The target is a glutaredoxin domain-containing protein from a sponge (Porifera): MAAKELVDKILKENKVAVFSKSYCPYCKMAKASLNETGVKYYLMEMEDRPDCDAIQNYLAQLTGGRTVPRVFIGGVCIGGGSETQEMQRSGELVAKLKEVGAL

The starting design is a 94-residue minibinder: QNLPSDEEVARLFFRRLEQTSQKLLAALRSGDRAGFEAVFRNFRDDLGIGEFPPEIQELFSDEALGRLRTEADVDEFQRLRAADFREFFEVFFQ

In silico complex, binder last:
């Protein structure tokens, strides 16, 4: 399955998705922030996938950035780890998750 | 969901930094400047460098990359960055 088709399917089937690398501290920050809400989310740890570069390239086309993490709510990228944590601290993360029916 | 411990993230991070340094040295030894720069830039992307404090971002700038010309430069870079990230993780994970 091509990277575009794979990512599009993940975003269609999951209200919350995180594209991550397990050694990245900001990826942990994003996951921790989402965990604080109790939301269920799709997680891809990409670093050892043979298609990792293709996935990151497609994520760059979708979001304007190739970096990790990439966090999606309702199929829309909200940013990386810092943005996710800021939204959690302000209450916007829970609000957004409820808006899309994830909570 | 299972979340790796702060210690495990740091351990994996420093392993990746060491691996990157070895790839940079190998590219340098083979005279492959394009490959050297690709390895450096890929690591920068994989860190999420734009989320780090500005002083750390500057250490991974294209200007910083351009200064890495010899094996001694790479060895010093690895040593200094390892120290910088060790300090960062002490604050980041508290």
């Amino acid at each position: 399955m091509a990277a575009k088709e794979l990512v599009d399917k993940i975003l269609k089937e999951n209200k919350v998705a995180v594209f991550s690398k397990s050694y990245c501290p900001y990826c942990k920050m994003a996951k921790a922030s989402l965990n604080e809400t109790g939301v269920k989310y799709y997680l891809m740890e990409m670093e050892d996938r043979p298609d990792c570069d293709a996935i990151q390239n497609y994520l760059a086309q979708l979001t304007g950035g190739r970096t990790v993490p990439r966090v999606f709510i309702g199929g829309v990228c909200i940013g990386g780890g810092s943005e996710t944590q800021e939204m959690q601290r302000s209450g916007e993360l829970v609000a957004k998750l409820k808006e899309v029916g994830a909570l | 969901q299972n979340l790796p411990s702060d210690e495990e993230v740091a351990r994996l991070f420093f392993r990746r930094l060491e691996q990157t340094s070895q790839k940079l040295l190998a590219a340098l030894r083979s005279g492959d400047r394009a490959g050297f720069e690709a390895v450096f830039r890929n690591f920068r992307d994989d860190l999420g460098i734009g989320e780090f404090p500005p002083e750390i971002q500057e250490l991974f700038s294209d200007e910083a990359l351009g200064r890495l010309r010899t094996e001694a430069d790479v060895d010093e870079f690895q040593r200094l960055r390892a120290a910088d990230f060790r300090e960062f993780f002490e604050v980041f994970f508290q």

The site centers on target Y23, P25 and Y26, whose rings offer packing surface, flanked by the basic target residues K21, K28 and R66. The binder meets it with helices 1, 2 and 5, its N-terminal tail and the loop after helix 2. Residues not marked as the target's belong to the binder. All structures and effects on binding here are computed, not measured. Each mutant is made from, and compared with, the best design so far, called the template.

The first mutant carries P4L and D6P. P4 hydrogen-bonds to target K28 through its backbone, and D6, in helix 1, forms a salt bridge with that lysine. Computed binding goes up, and this becomes the template. L4 keeps the bond, P6 and F93 rest against target K28, and F13 reaches target Y23. Proline may suit the helix's start, though neither mutation is tested alone.

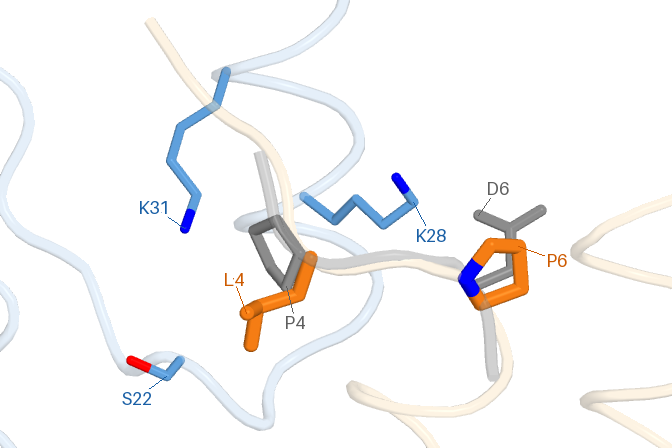
P4L and D6P near target S22, K28 and K31, with old side chains gray, new ones orange and target residues blue. These views use one predicted model apiece and draw its polar contacts as dashes; the description keeps to bonds found in a majority of the models.

F13Y, R16Q and D46Y alter residues surrounding target Y23, where R16 and D46 also pair with target D48 and K21, respectively. F52I additionally replaces a ring lying against target P25 and Y26. Computed binding falls sharply. No reliable pose emerges, possibly because the salt bridges and ring packing are disturbed together.

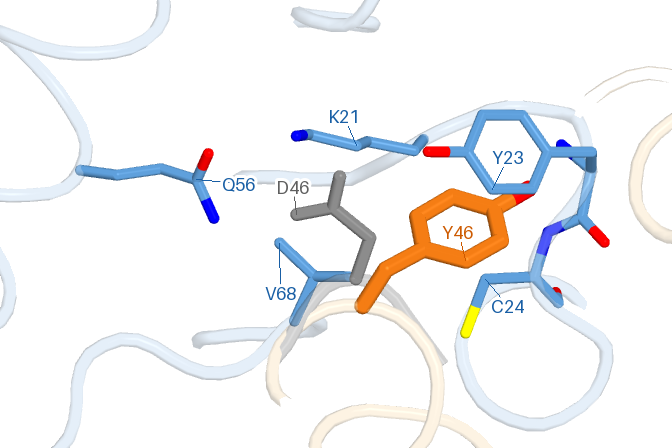
D46Y, overlaid on the template's pose, near target K21 and Y23.

D45H and E51P remove two carboxylates. D45, in helix 2, pairs with target R66, while loop residue E51 contacts target Y26 and hydrogen-bonds to target G81 and S82. The result is a large drop in computed binding. The binder cannot be placed with confidence; presumably neither replacement reproduces the acidic interactions.

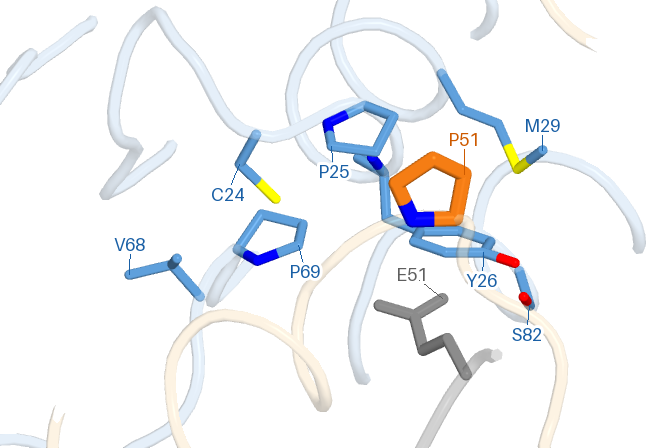
E51P, overlaid on the template's pose, near target Y26 and S82.

D45W and F52V change the partner of target R66 and the ring over target P25 and Y26. Computed binding goes far down. W45 still touches target R66 but forms no salt bridge, and the smaller V52 loses target P25. Either loss could contribute.

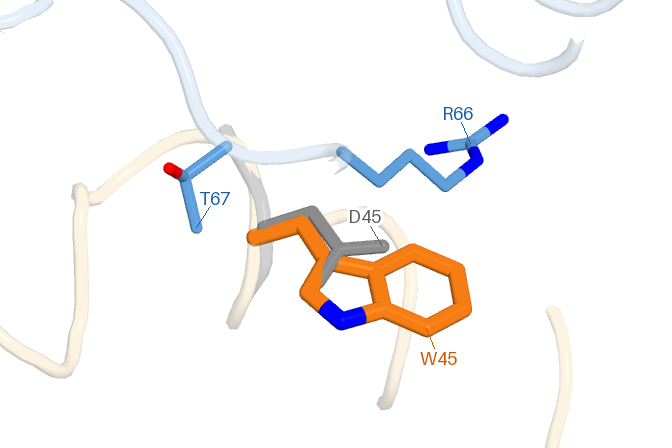
D45W beside target R66 and T67.

N42W replaces a helix 2 residue that hydrogen-bonds to target R66, and E51M replaces the acid at target G81 and S82. Computed binding declines steeply, with no dependable pose. Methionine has similar reach to glutamate but probably cannot replace its hydrogen bonds.

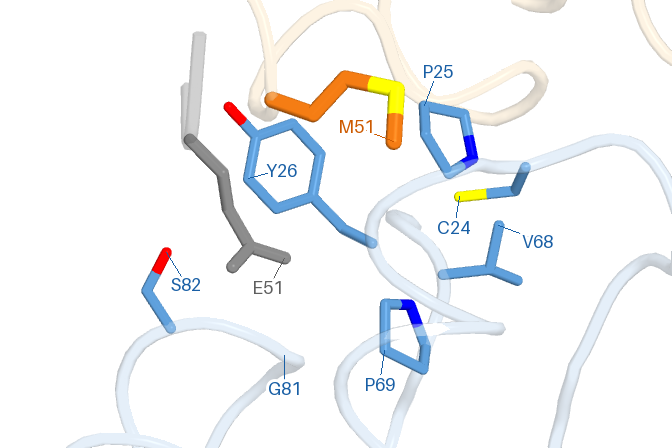
E51M, overlaid on the template's pose, near target Y26, G81 and S82.

R16N shortens the helix 1 residue spanning target Y23 and D48, while E51I puts a branched hydrocarbon beside target G81 and S82. Computed binding is much lower. The pose is uncertain, plausibly because separate polar anchors vanish at once.

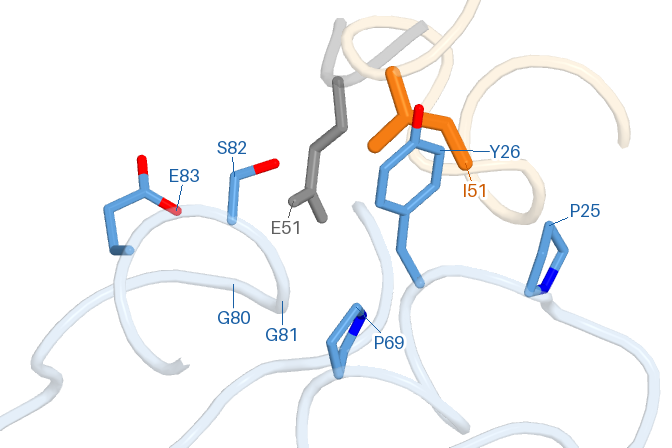
E51I, overlaid on the template's pose, near target Y26, G81 and S82.

L4G and F89L affect the tail residue bonded to target K28 and a helix 5 ring on target P25. Computed binding goes down. Both contacts persist, but F13 leaves target Y23 and F88 leaves target Y26. A more flexible tail or a smaller side chain at 89 may loosen nearby packing.

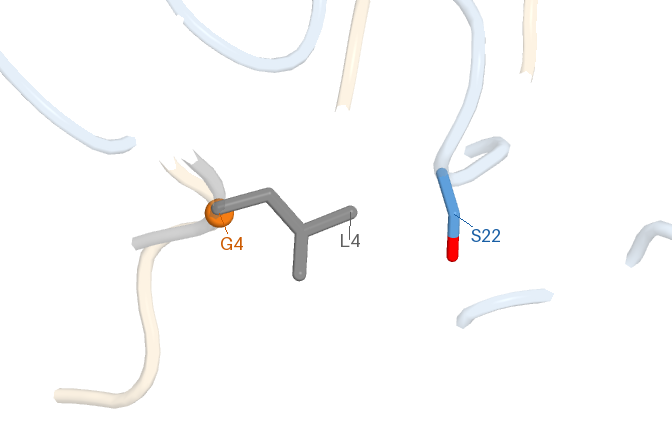
L4G near target S22.

L4I changes the same tail position, and D45N swaps the acid facing target R66 for its amide. There is a decrease in computed binding. I4 retains the backbone bond, whereas N45 only grazes target R66, T67 and V68. Since asparagine preserves the shape, lost charge is the likelier cause.

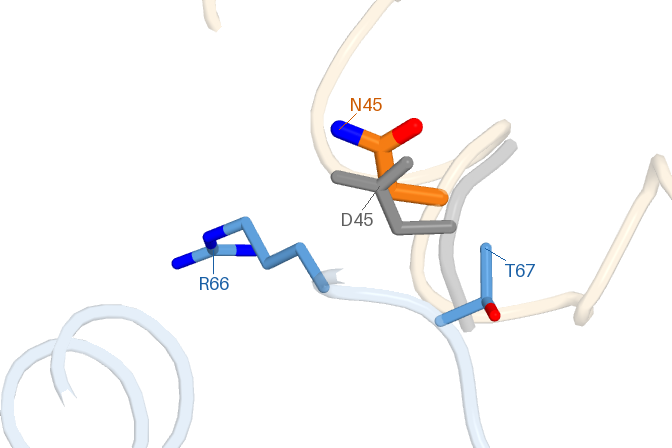
D45N beside target R66 and T67.

V9N and L47W replace a helix 1 valine against target Y23 and K28 and a helix 2 leucine that just brushes target C24. Computed binding drops heavily, and no convincing pose is found. Asparagine may suit this packing site poorly, or tryptophan may crowd it.

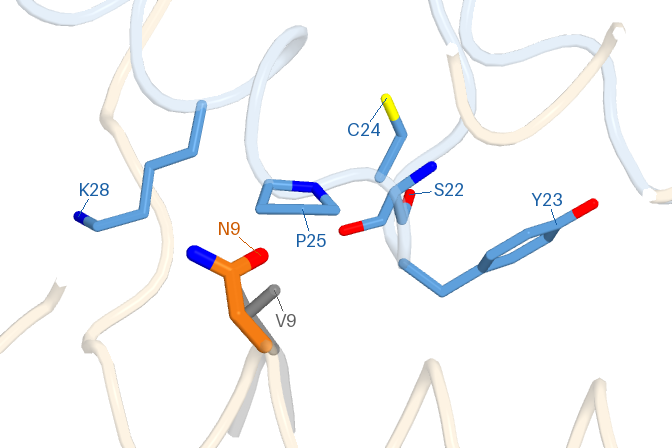
V9N, overlaid on the template's pose, near target Y23 and K28.

L3D charges a tail residue lying on target K31 and A32, and E51F puts a ring by target Y26, G81 and S82. The loss in computed binding is large. D3 gains a salt bridge to target K28 but gives up the leucine's packing. F51 keeps target Y26 without the bonds to target G81 and S82, suggesting that packing alone is insufficient there.

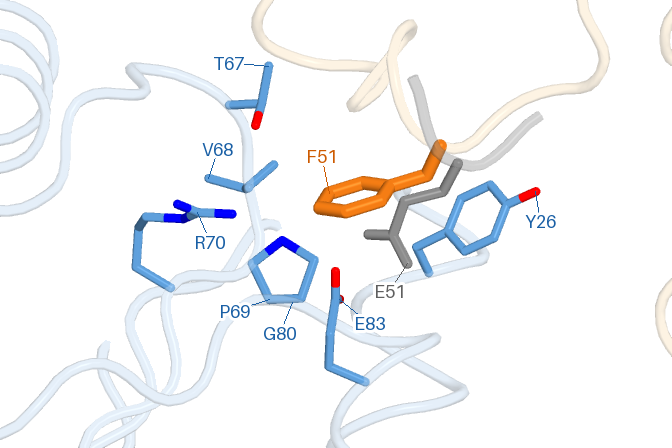
E51F near target Y26, G80 and E83.

L47F, E51M, F52Y and F92I come together. L47 skims target C24, the other three touch target Y26, and F92 also covers target P25 and M29. Computed binding goes down greatly. The binder shifts, bringing F47 onto target Y23 and M51 onto target P25, Y26 and M29, while L4 and P6 release target K28. The new hydrophobic contacts apparently cannot compensate.

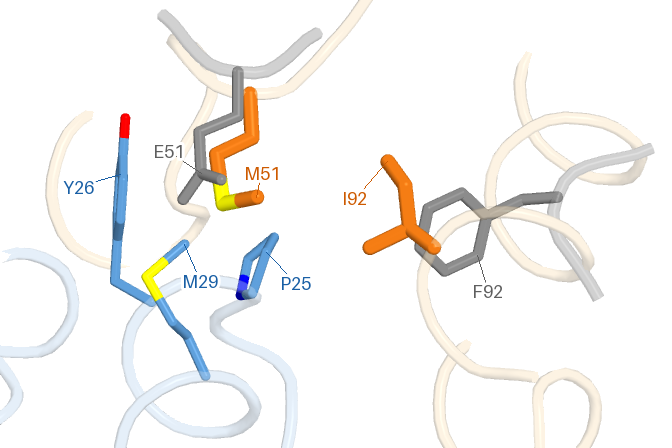
E51M and F92I near target P25, Y26 and M29, with the template overlaid on the new pose.

D46W removes the partner of target K21, while F52Y, F88L and F92L alter the rings around target P25 and Y26. Computed binding ends far below the template's. Without a trustworthy pose, the lost charge and reduced aromatic surface are only candidate explanations.

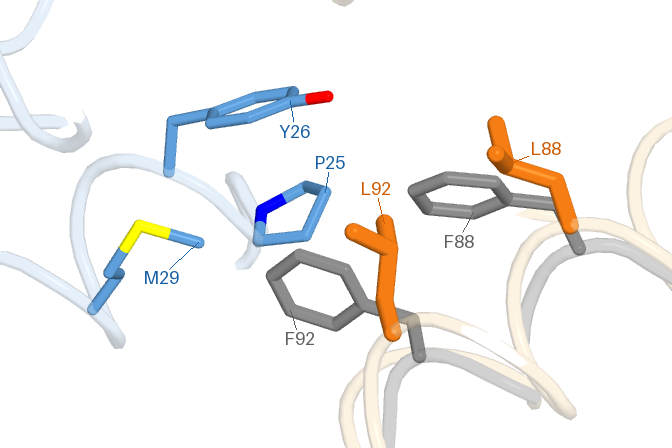
F92L and F88L near target P25, Y26 and M29.

A38E and G50E add acids at positions lacking steady target contact, E51D shortens the acid at target G81 and S82, and F52Y adds a hydroxyl by target P25 and Y26. Computed binding rises, and all four mutations enter the template. E50 hydrogen-bonds to target T67 and pairs with target R70, D51 preserves the glutamate's hydrogen bonds, Y52 stays on target Y26, and E38 remains unengaged. Adding polar contacts while keeping a carboxylate at 51 may explain the gain, but no mutation is isolated.

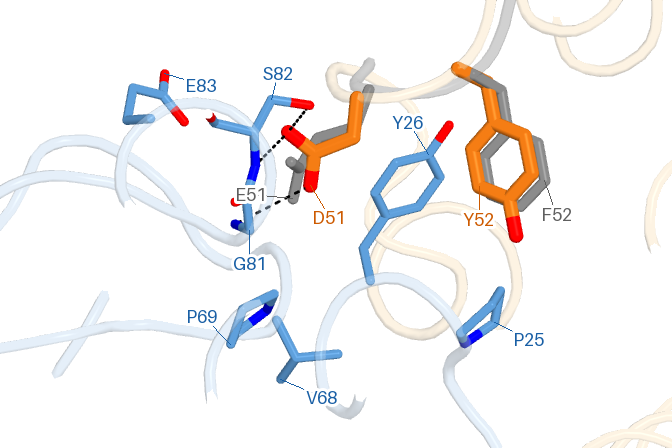
E51D and F52Y near target P25, Y26, G81 and S82.

R16I replaces the arginine touching target Y23, E47 and D48, and P53L a loop proline marginally touching target Y26. Computed binding is essentially unchanged, so the template stays. I16 keeps target Y23 without the salt bridge, and L53 makes no steady contact. Packing may matter more than charge at 16.

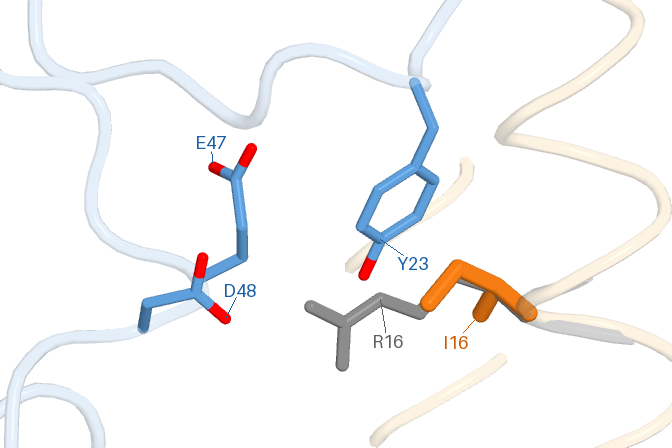
R16I beside target Y23, E47 and D48.

R16K changes that arginine again, and F92W enlarges the ring on target P25, Y26 and M29. Computed binding holds about level, and neither mutation is kept. K16 touches only target Y23, while W92 trades target Y26 for target K28. A larger aromatic residue seems tolerated.

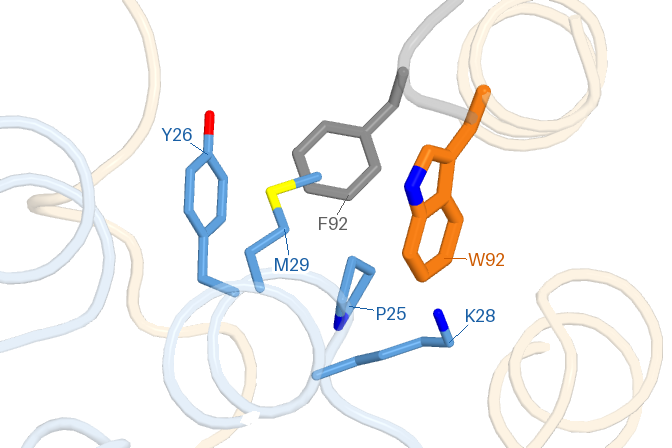
F92W near target P25, Y26, K28 and M29.

Q1V and L4A alter the tail, which contacts target N35, Y41, S22 and K28; F88L and F89Y alter rings on target Y26 and P25, respectively. A steep fall in computed binding follows. Y89 gains a hydrogen bond to target Y23, but V1 loses one to target Y41, A4 scarcely reaches target K28, and L88 disengages. These losses probably add up.

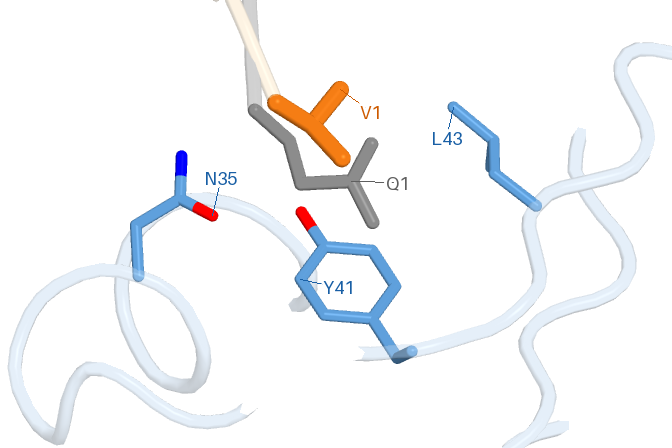
Q1V near target N35, Y41 and L43.

T20W and S21H change helix 1 positions with no steady target contact. Computed binding goes up, making this mutant the template. Neither new residue engages the target, so direct contacts do not explain the gain. The effect may be indirect: V9 gains target K28, L12 gains target S22 and R16 hydrogen-bonds to target Y23, although some other contacts lapse.

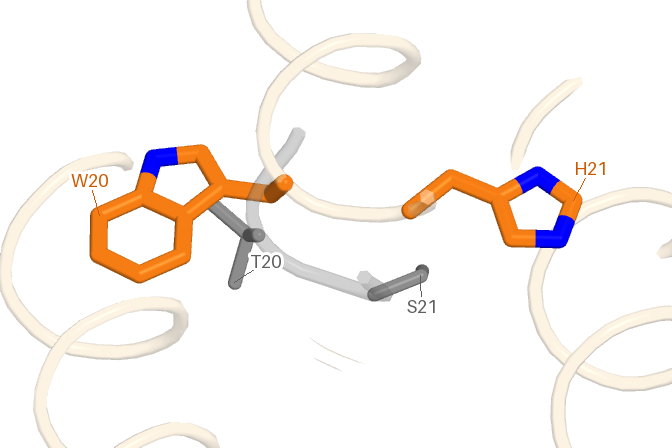
T20W and S21H, with no target residue close enough to draw.

S5Y and P6Q replace a serine that grazes target K28 and the proline resting against it. Computed binding decreases. Y5 now packs against and hydrogen-bonds to that lysine, but Q6 hardly reaches it, and Q1 loses target N35 and Y41. The local gain seems to cost the tail its hold.

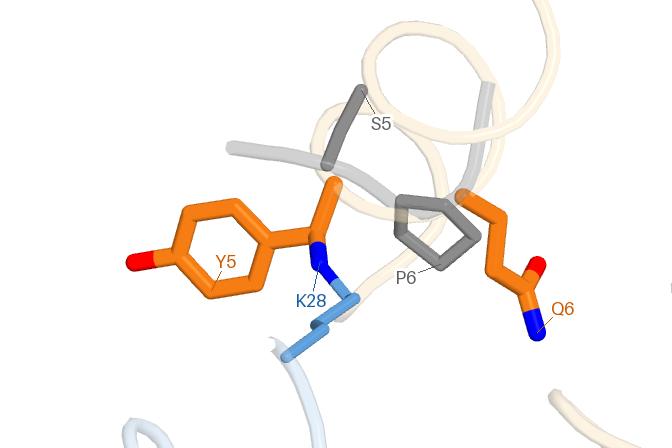
S5Y and P6Q beside target K28.

The best design carries P4L, D6P, T20W, S21H, A38E, G50E, E51D and F52Y, and its computed binding is far above the starting design's: QNLLSPEEVARLFFRRLEQWHQKLLAALRSGDRAGFEEVFRNFRDDLGIEDYPPEIQELFSDEALGRLRTEADVDEFQRLRAADFREFFEVFFQ

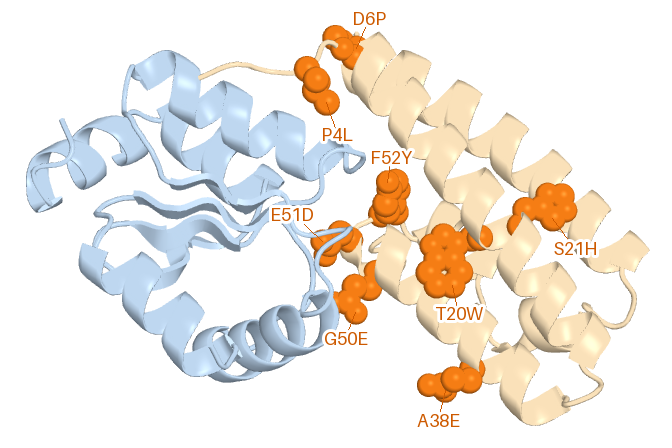
The final complex, with the target pale blue, the binder pale orange and side chains that differ from the start as orange spheres.

The predictions favor a binder that covers target P25, Y26 and M29 with aromatic residues, here Y52, F89, F92 and F93, and surrounds target Y23 with nonpolar surface from positions 9, 12, 13 and 16. Positive charge at 16 appears dispensable. Around this core, they favor aspartates at 45 and 46, facing target R66 and K21, and an acidic loop at 50 and 51, which in the final model lies against target T67 and Y26. They also favor a tail held along target K28, K31, A32, N35 and Y41, with proline at 6. They disfavor removing the acids at 45, 46 or 51, shrinking the aromatic residues, or making positions 3 and 9 polar, although each of these lessons is inferred from combined mutations.